# Editing a minibinder against a PadR-family protein

The starting design was a 76-residue minibinder modelled with its first two helices against the target, a PadR N-terminal domain-containing transcription regulator from Myxococcia. All structures and outcomes here were computed, not measured in a lab.

Target sequence: MSQKALKELMVLSTIRAHPAHGYALTAMLTHGVGWTLGLTKPTIYAILKRFEKHAWVQFETAKDSNFPERQIYHLTEQGEQAYFDLLRSCAKDKQLPVLPLVGLLAHLDDLPQTEQTDTLQHLLSIRQTQLEQLQEFPAHEGNAGAAITLTLEQLALEIKTLRQLLGDEVTDAPSTSKHQ

Starting binder: SSVRRNLDFLYWVLRMAAKSNDSDETLDDLYDDALRVADRAETRAEQERLKREARRRYEEAKRLLEETRAARRAAQ

Co-folded model of the target and the binder:
Amino acid sequence: MSQKALKELMVLSTIRAHPAHGYALTAMLTHGVGWTLGLTKPTIYAILKRFEKHAWVQFETAKDSNFPERQIYHLTEQGEQAYFDLLRSCAKDKQLPVLPLVGLLAHLDDLPQTEQTDTLQHLLSIRQTQLEQLQEFPAHEGNAGAAITLTLEQLALEIKTLRQLLGDEVTDAPSTSKHQ
Amino acid sequence: SSVRRNLDFLYWVLRMAAKSNDSDETLDDLYDDALRVADRAETRAEQERLKREARRRYEEAKRLLEETRAARRAAQ
Repeated sequence: MSQKALKELMVLSTIRAHPAHGYALTAMLTHGVGWTLGLTKPTIYAILKRFEKHAWVQFETAKDSNFPERQIYHLTEQGEQAYFDLLRSCAKDKQLPVLPLVGLLAHLDDLPQTEQTDTLQHLLSIRQTQLEQLQEFPAHEGNAGAAITLTLEQLALEIKTLRQLLGDEVTDAPSTSKHQ
Repeated sequence: SSVRRNLDFLYWVLRMAAKSNDSDETLDDLYDDALRVADRAETRAEQERLKREARRRYEEAKRLLEETRAARRAAQ
């Protein structure tokens, strides 16, 4: 429920800041801070279809585009209002967000030991890649910058926890230096 | 500036899409969107400079995408 509202807020905010073609928009949402919400391409397109139905988005065909006939998403006046309505509603939500890693770890002991180790190694590898990629994210000011910093600190903490669970003798990297 | 910030974001997304083995169409869309953002610069000279940068970034991303695909094939 709060996850759905946050996903819609993220899609509206991204279109508001970066009117864009559909493929570019989905890439912005799947690689940016939106990955923390588990946005997938099918979910993004379902959200965009709802926004079209609500008249929150409109299209324009780019003139002089290298790739004509592909439409650019823009917020309508109603979409702009919906963005602020969602932002205010999300700010008042008292529900705590779900932390997927915590939920998975709480039940991991139910798997055979070799599967536990394989799962922990996989999760570690994903987090290391995400940290490297997000560290190159362009600088942002104010609360947006704080959101990026918070995400980086969360990834670092998750990596530390996963390494501790795997033990000091296990390393996934060929080098002793941190990933960049 | 809003133009510079938008372009920096698009270039970051372009690199991430290439590293993630995304489609050629995704890189093409990002490039076209970057050209459109560059058109918002106040002078033609700046527009032309930004479009040359966008072209370089797009070409770099295409090379990176091919490197990603080659690395994945070698790992199979």

Binder helix 1 laid F9, W12, V13 and M16 across a target surface including M28, H31 and F137, while its R15 and K19 paired with target E136. Helix 2 presented a largely acidic face to target H21, Y23, F67 and R70. Each candidate was compared with the parent sequence, meaning the best design up to that point.

## D28K and L30I

Binder D28 rested on target F67, and L30 on target A24. Were the binder to take on D28K and L30I, the predicted result would be a large loss of binding. No reliable pose emerged, leaving the charge reversal and the β-branched helix residue both suspect.

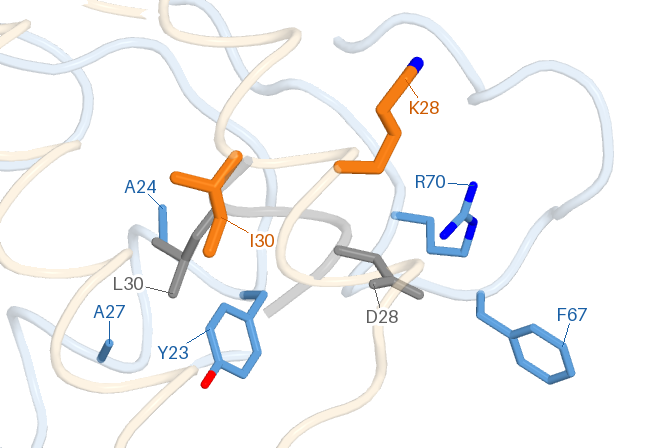
L30I and D28K near target A24, F67 and R70, with old side chains gray, new ones orange and target residues blue. Only one of the repeated predictions is pictured each time, with dashes for its possible hydrogen bonds; only those that persist from model to model count as bonds in the text.

## L10M and S20G

Binder L10 and S20 only grazed target M28 and H31, respectively. As a result of L10M and S20G, predicted affinity fell sharply. The binder could not be placed confidently, which such marginal contacts did not explain.

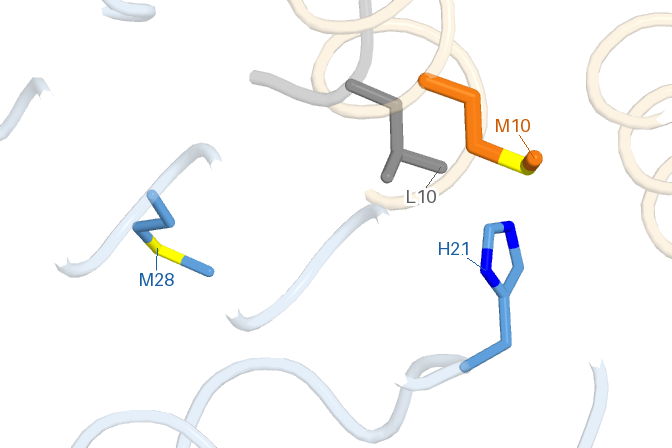
L10M beside target H21 and M28.

## N6F and D8L

Binder N6 hydrogen-bonded to target H18, and D8 lay against target P138. Between the parent sequence and the N6F/D8L candidate, the better predicted binder was the parent. The new pose was uncertain; these sites may be too exposed to suit greasy side chains.

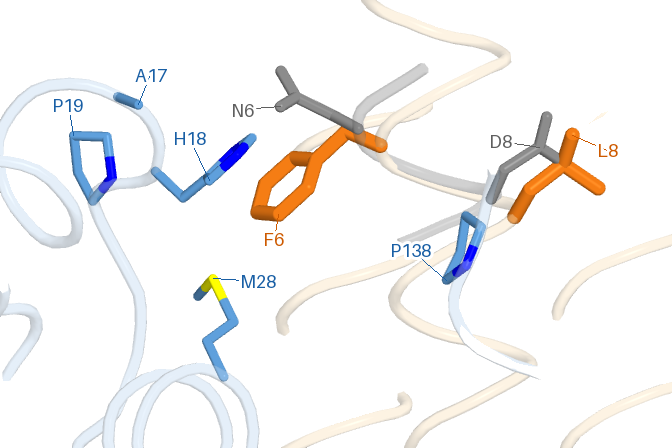
N6F and D8L with target H18, P19 and P138.

## M16Q and T43S

Binder M16 leaned on target H31 and Q133, while loop residue T43 made no lasting contact. The M16Q/T43S candidate was predicted to bind far less strongly. It had no dependable pose, and losing methionine's nonpolar contact seemed the likelier cause.

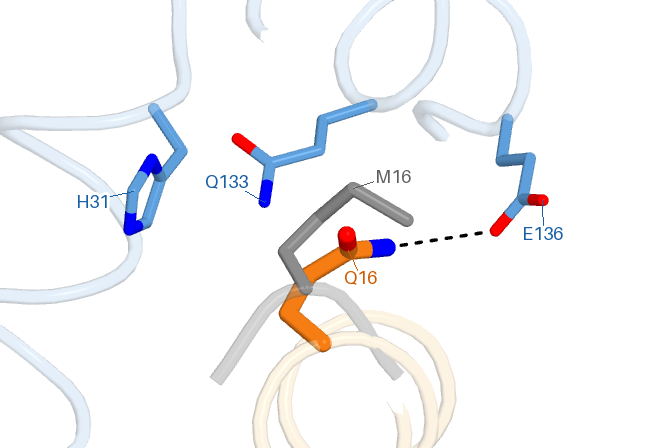
M16Q near target H31, Q133 and E136.

## M16Q and D28E

Here the same methionine edit accompanied a lengthening of binder D28, the neighbour of target F67. Relative to the parent sequence, the pair greatly weakened the modelled association. Placement was again unresolved. Suspicion of M16Q grew, although it was never tested alone.

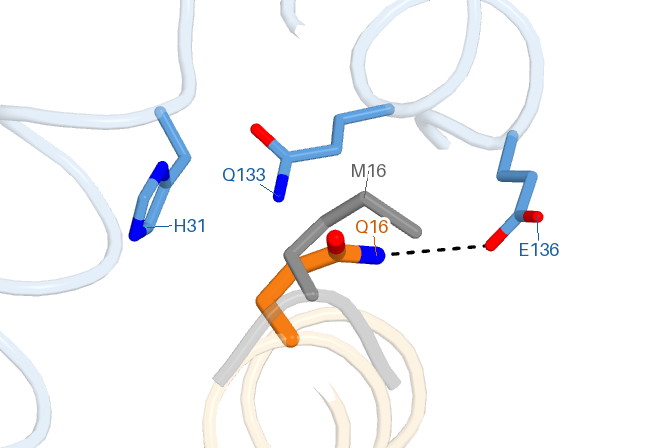
M16Q and the surrounding target residues H31, Q133 and E136.

## W12F and S20Q

Binder W12 spanned target H31, G32 and E136 through P138 and hydrogen-bonded to the target's Q133 backbone; S20 brushed target H31. Adopting W12F and S20Q would be expected to reduce binding severely. No convincing complex formed. Phenylalanine lacks a side-chain hydrogen-bond donor, which may have mattered.

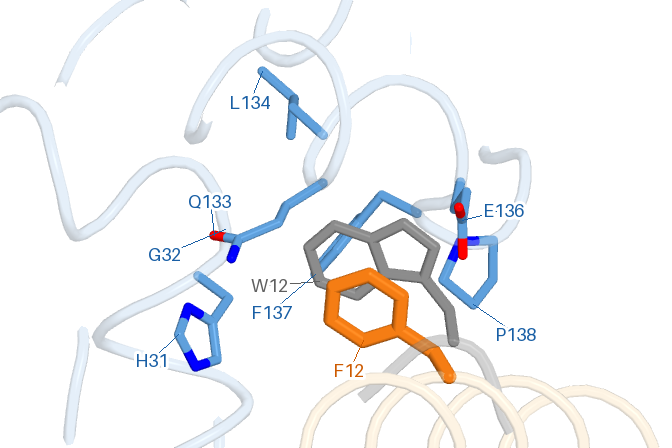
W12F among target H31, Q133, F137 and P138.

## F9M and S20D

Binder F9 nestled among target H18, M28 and F137, with S20 at the fringe of target H31. With F9M and S20D, computed affinity dropped steeply. The pose was too uncertain to read, but flexible methionine may have replaced the rigid ring poorly.

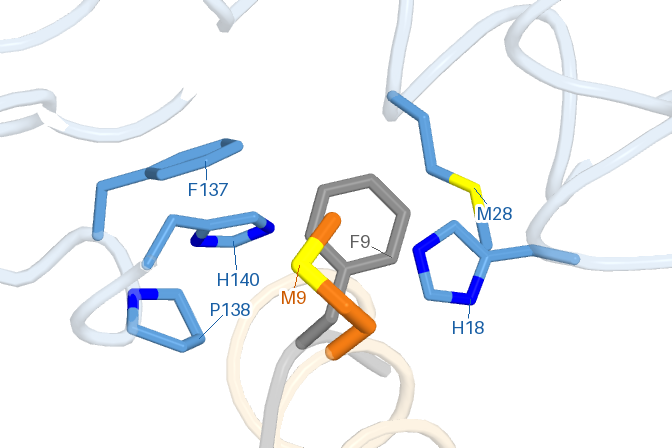
F9M among target H18, M28 and F137.

## W12H and A17D

These edits shrank binder W12, which covered the target patch around F137, and charged binder A17, which skimmed target H31. Of the two sequences, the parent was by far the better predicted binder. The candidate found no settled position, possibly reflecting the smaller ring or a carboxylate partly cut off from water.

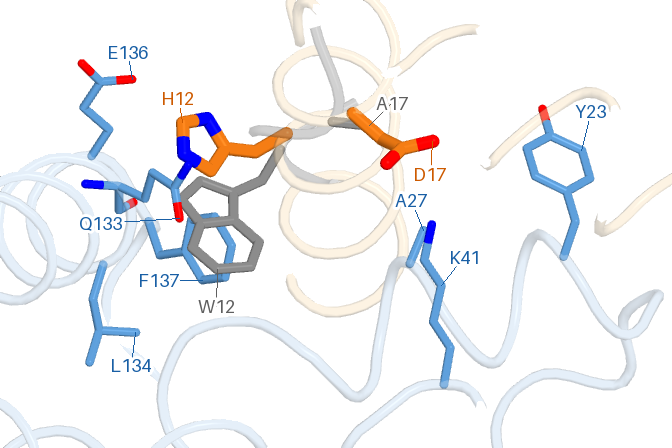
W12H and A17D with target A27, K41, Q133 and F137.

## M16E and L30I

Binder M16 contacted target H31 and Q133, and L30 met target A24. The M16E/L30I candidate was expected to bind much more weakly. Its placement was unreliable. Glutamate might be repelled by target E136, though L30I had also appeared in an earlier loss.

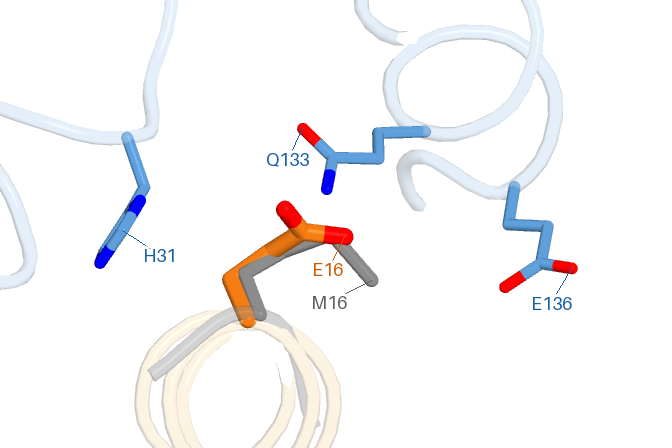
M16E, laid onto the earlier design's pose, near target H31, Q133 and E136.

## E25T and D33Y

Binder E25 touched target Y23, while D33 sat against target A20 and hydrogen-bonded to target H21. Compared with the parent sequence, E25T and D33Y strengthened the predicted association, and both were carried forward.

T25 kept the contact with target Y23. Y33 gave up the old hydrogen bonds for ones to target H18 and the A17 backbone, and lay against target H18, P19, A20 and M28. Elsewhere, binder L10 and L30 settled onto target M28 and A27, respectively, and D32 bonded to target H21. The ring plausibly filled space that aspartate could not, though its effect was not separated from that of E25T.

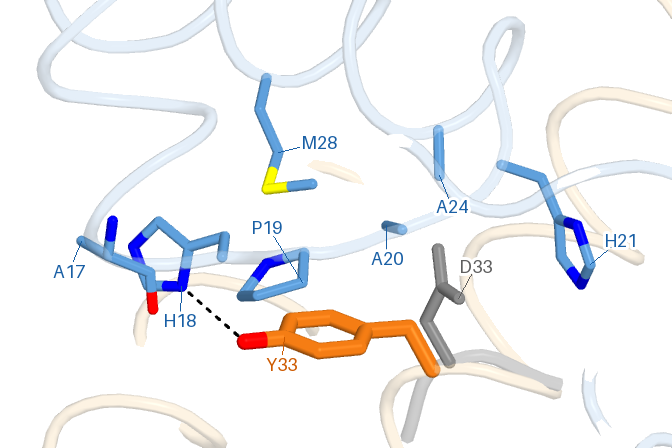
D33Y with target A17, H18, A20, H21 and M28.

## F9Q and Y31N

Binder F9 still sat among target H18, M28 and F137, whereas Y31 scarcely reached target N66. Taking on F9Q and Y31N would bring a predicted loss of binding. Q9 retained only target F137, and N31 had no steady partner. Losing aromatic packing was the likelier explanation.

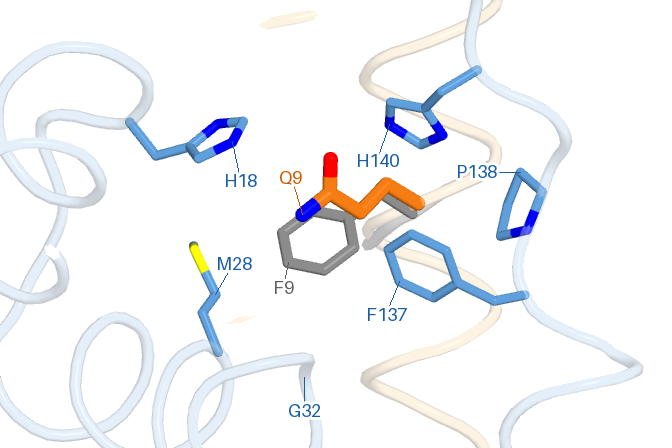
F9Q near target H18, M28 and F137.

## T26V and Y33H

Binder T26 lightly touched target Y23 and A27, and Y33 stretched from the target's A17–A20 segment to M28. Following T26V and Y33H, modelled affinity decreased. V26 just grazed target A27. H33 held target H18 and A20 but lost A17, P19 and M28, suggesting that histidine was too short. The binder's D22 salt bridge to target K41 and its D32 hydrogen bond to target S65 also disappeared.

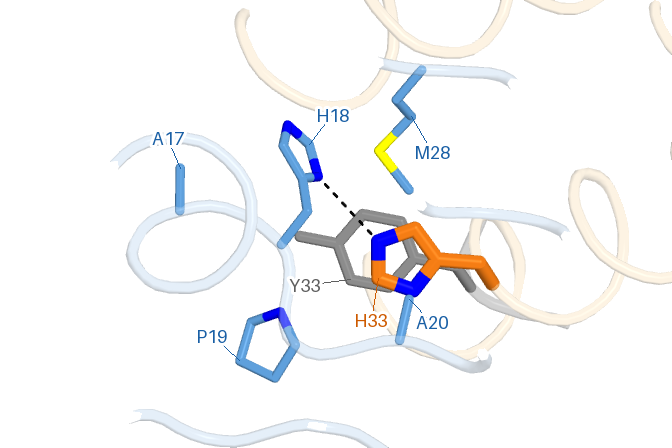
Y33H beside target H18, A20 and M28.

## W12Y and D29G

Binder W12 bridged target H31 and G32 to the E136–P138 stretch. Binder D29 contacted target H21, Y23 and A24 and formed a salt bridge with target R70. Of the parent sequence and the W12Y/D29G candidate, the better predicted binder was the candidate, which became the new parent.

Y12 left target H31 and G32, kept E136 through P138, and hydrogen-bonded to the target's Q133 backbone. G29 hardly touched the target. Binder A17 gained contact with target H31, while D32 and Y33 lost their bonds to the target backbone. Tyrosine's combination of ring and donor may have helped; the contacts showed no obvious benefit from glycine.

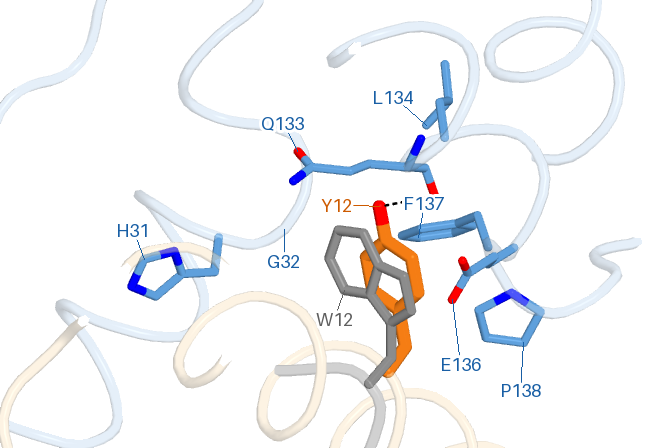
W12Y with target Q133, E136, F137 and P138.

## F9Y and G29D

This pair added a hydroxyl to binder F9, amid target H18, M28 and F137, and restored aspartate at G29, which faintly contacted target A24 and F67. The candidate was predicted to bind less strongly. Yet Y9 added target G32 and a hydrogen bond to the M28 backbone, and D29 regained its salt bridge with target R70. The contacts did not explain the loss, though burying polar groups can cost more than their bonds repay.

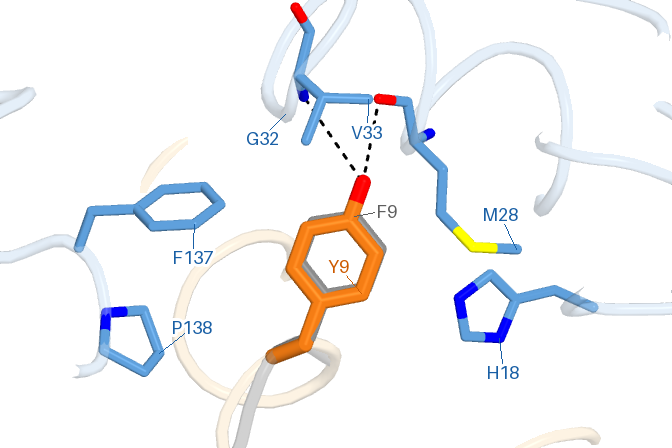
F9Y among target H18, M28, G32 and F137.

## N6D and D32I

Binder N6 rested against target H18, and D32 hydrogen-bonded to target H21 and S65. Relative to the parent sequence, N6D and D32I strengthened the computed association, and both were kept.

D6 stayed on target H18, I32 traded the hydrogen bonds for packing against target F67, and binder R36 gained a salt bridge with target E60. A nonpolar side chain probably suited the phenyl ring, although either edit could have driven the gain.

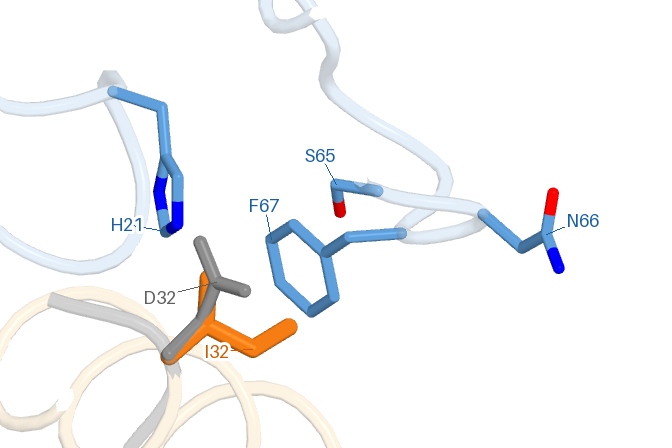
D32I near target H21, S65 and F67.

## Y12N and T25F

Binder Y12 bonded to the target's Q133 backbone and covered E136 through P138, while T25 touched target Y23 and F67. Were the binder to adopt Y12N and T25F, the expected result would be weaker binding. N12 kept only target F137, and F25 contacted target Y23 and P68. Binder Y33 picked up target P19, but D22 left target H31. Asparagine likely lacked the reach and surface to replace tyrosine.

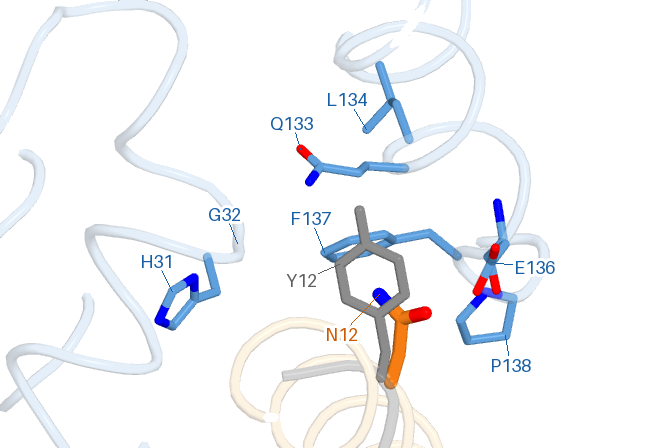
Y12N with target Q133, E136, F137 and P138.

## The resulting design and what the target favored

The best design carried N6D, W12Y, E25T, D29G, D32I and D33Y. It had a confidently modelled interface and was predicted to bind far better than the start.

Final binder: SSVRRDLDFLYYVLRMAAKSNDSDTTLDGLYIYALRVADRAETRAEQERLKREARRRYEEAKRLLEETRAARRAAQ

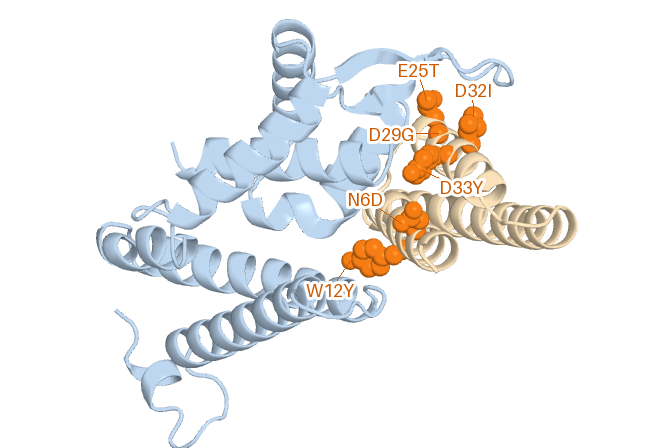
The final complex, with the target pale blue, the binder pale orange and side chains that differ from the start as orange spheres.

Because edits always came in pairs, preferences at single positions remained inferences. On binder helix 1, the predictions favored phenylalanine at 9 between target H18, M28 and F137, tyrosine at 12 reaching the target's Q133 backbone, and methionine at 16 against target H31. Aspartate suited position 6, and binder R15 and K19, never edited, complemented target E136.

On helix 2, they favored a less acidic face: tyrosine at 33 against target H18 and M28, isoleucine at 32 on target F67, leucine at 30 over target A24 and A27, and small residues at 25 and 29.

The predictions argued against polar or flexible replacements at binder position 9, polar ones at 16, a shorter ring at 33, and side chains at 12 lacking either reach or a hydrogen-bond donor. Overall they favored well-fitted aromatic and nonpolar packing over simply adding hydrogen bonds or salt bridges.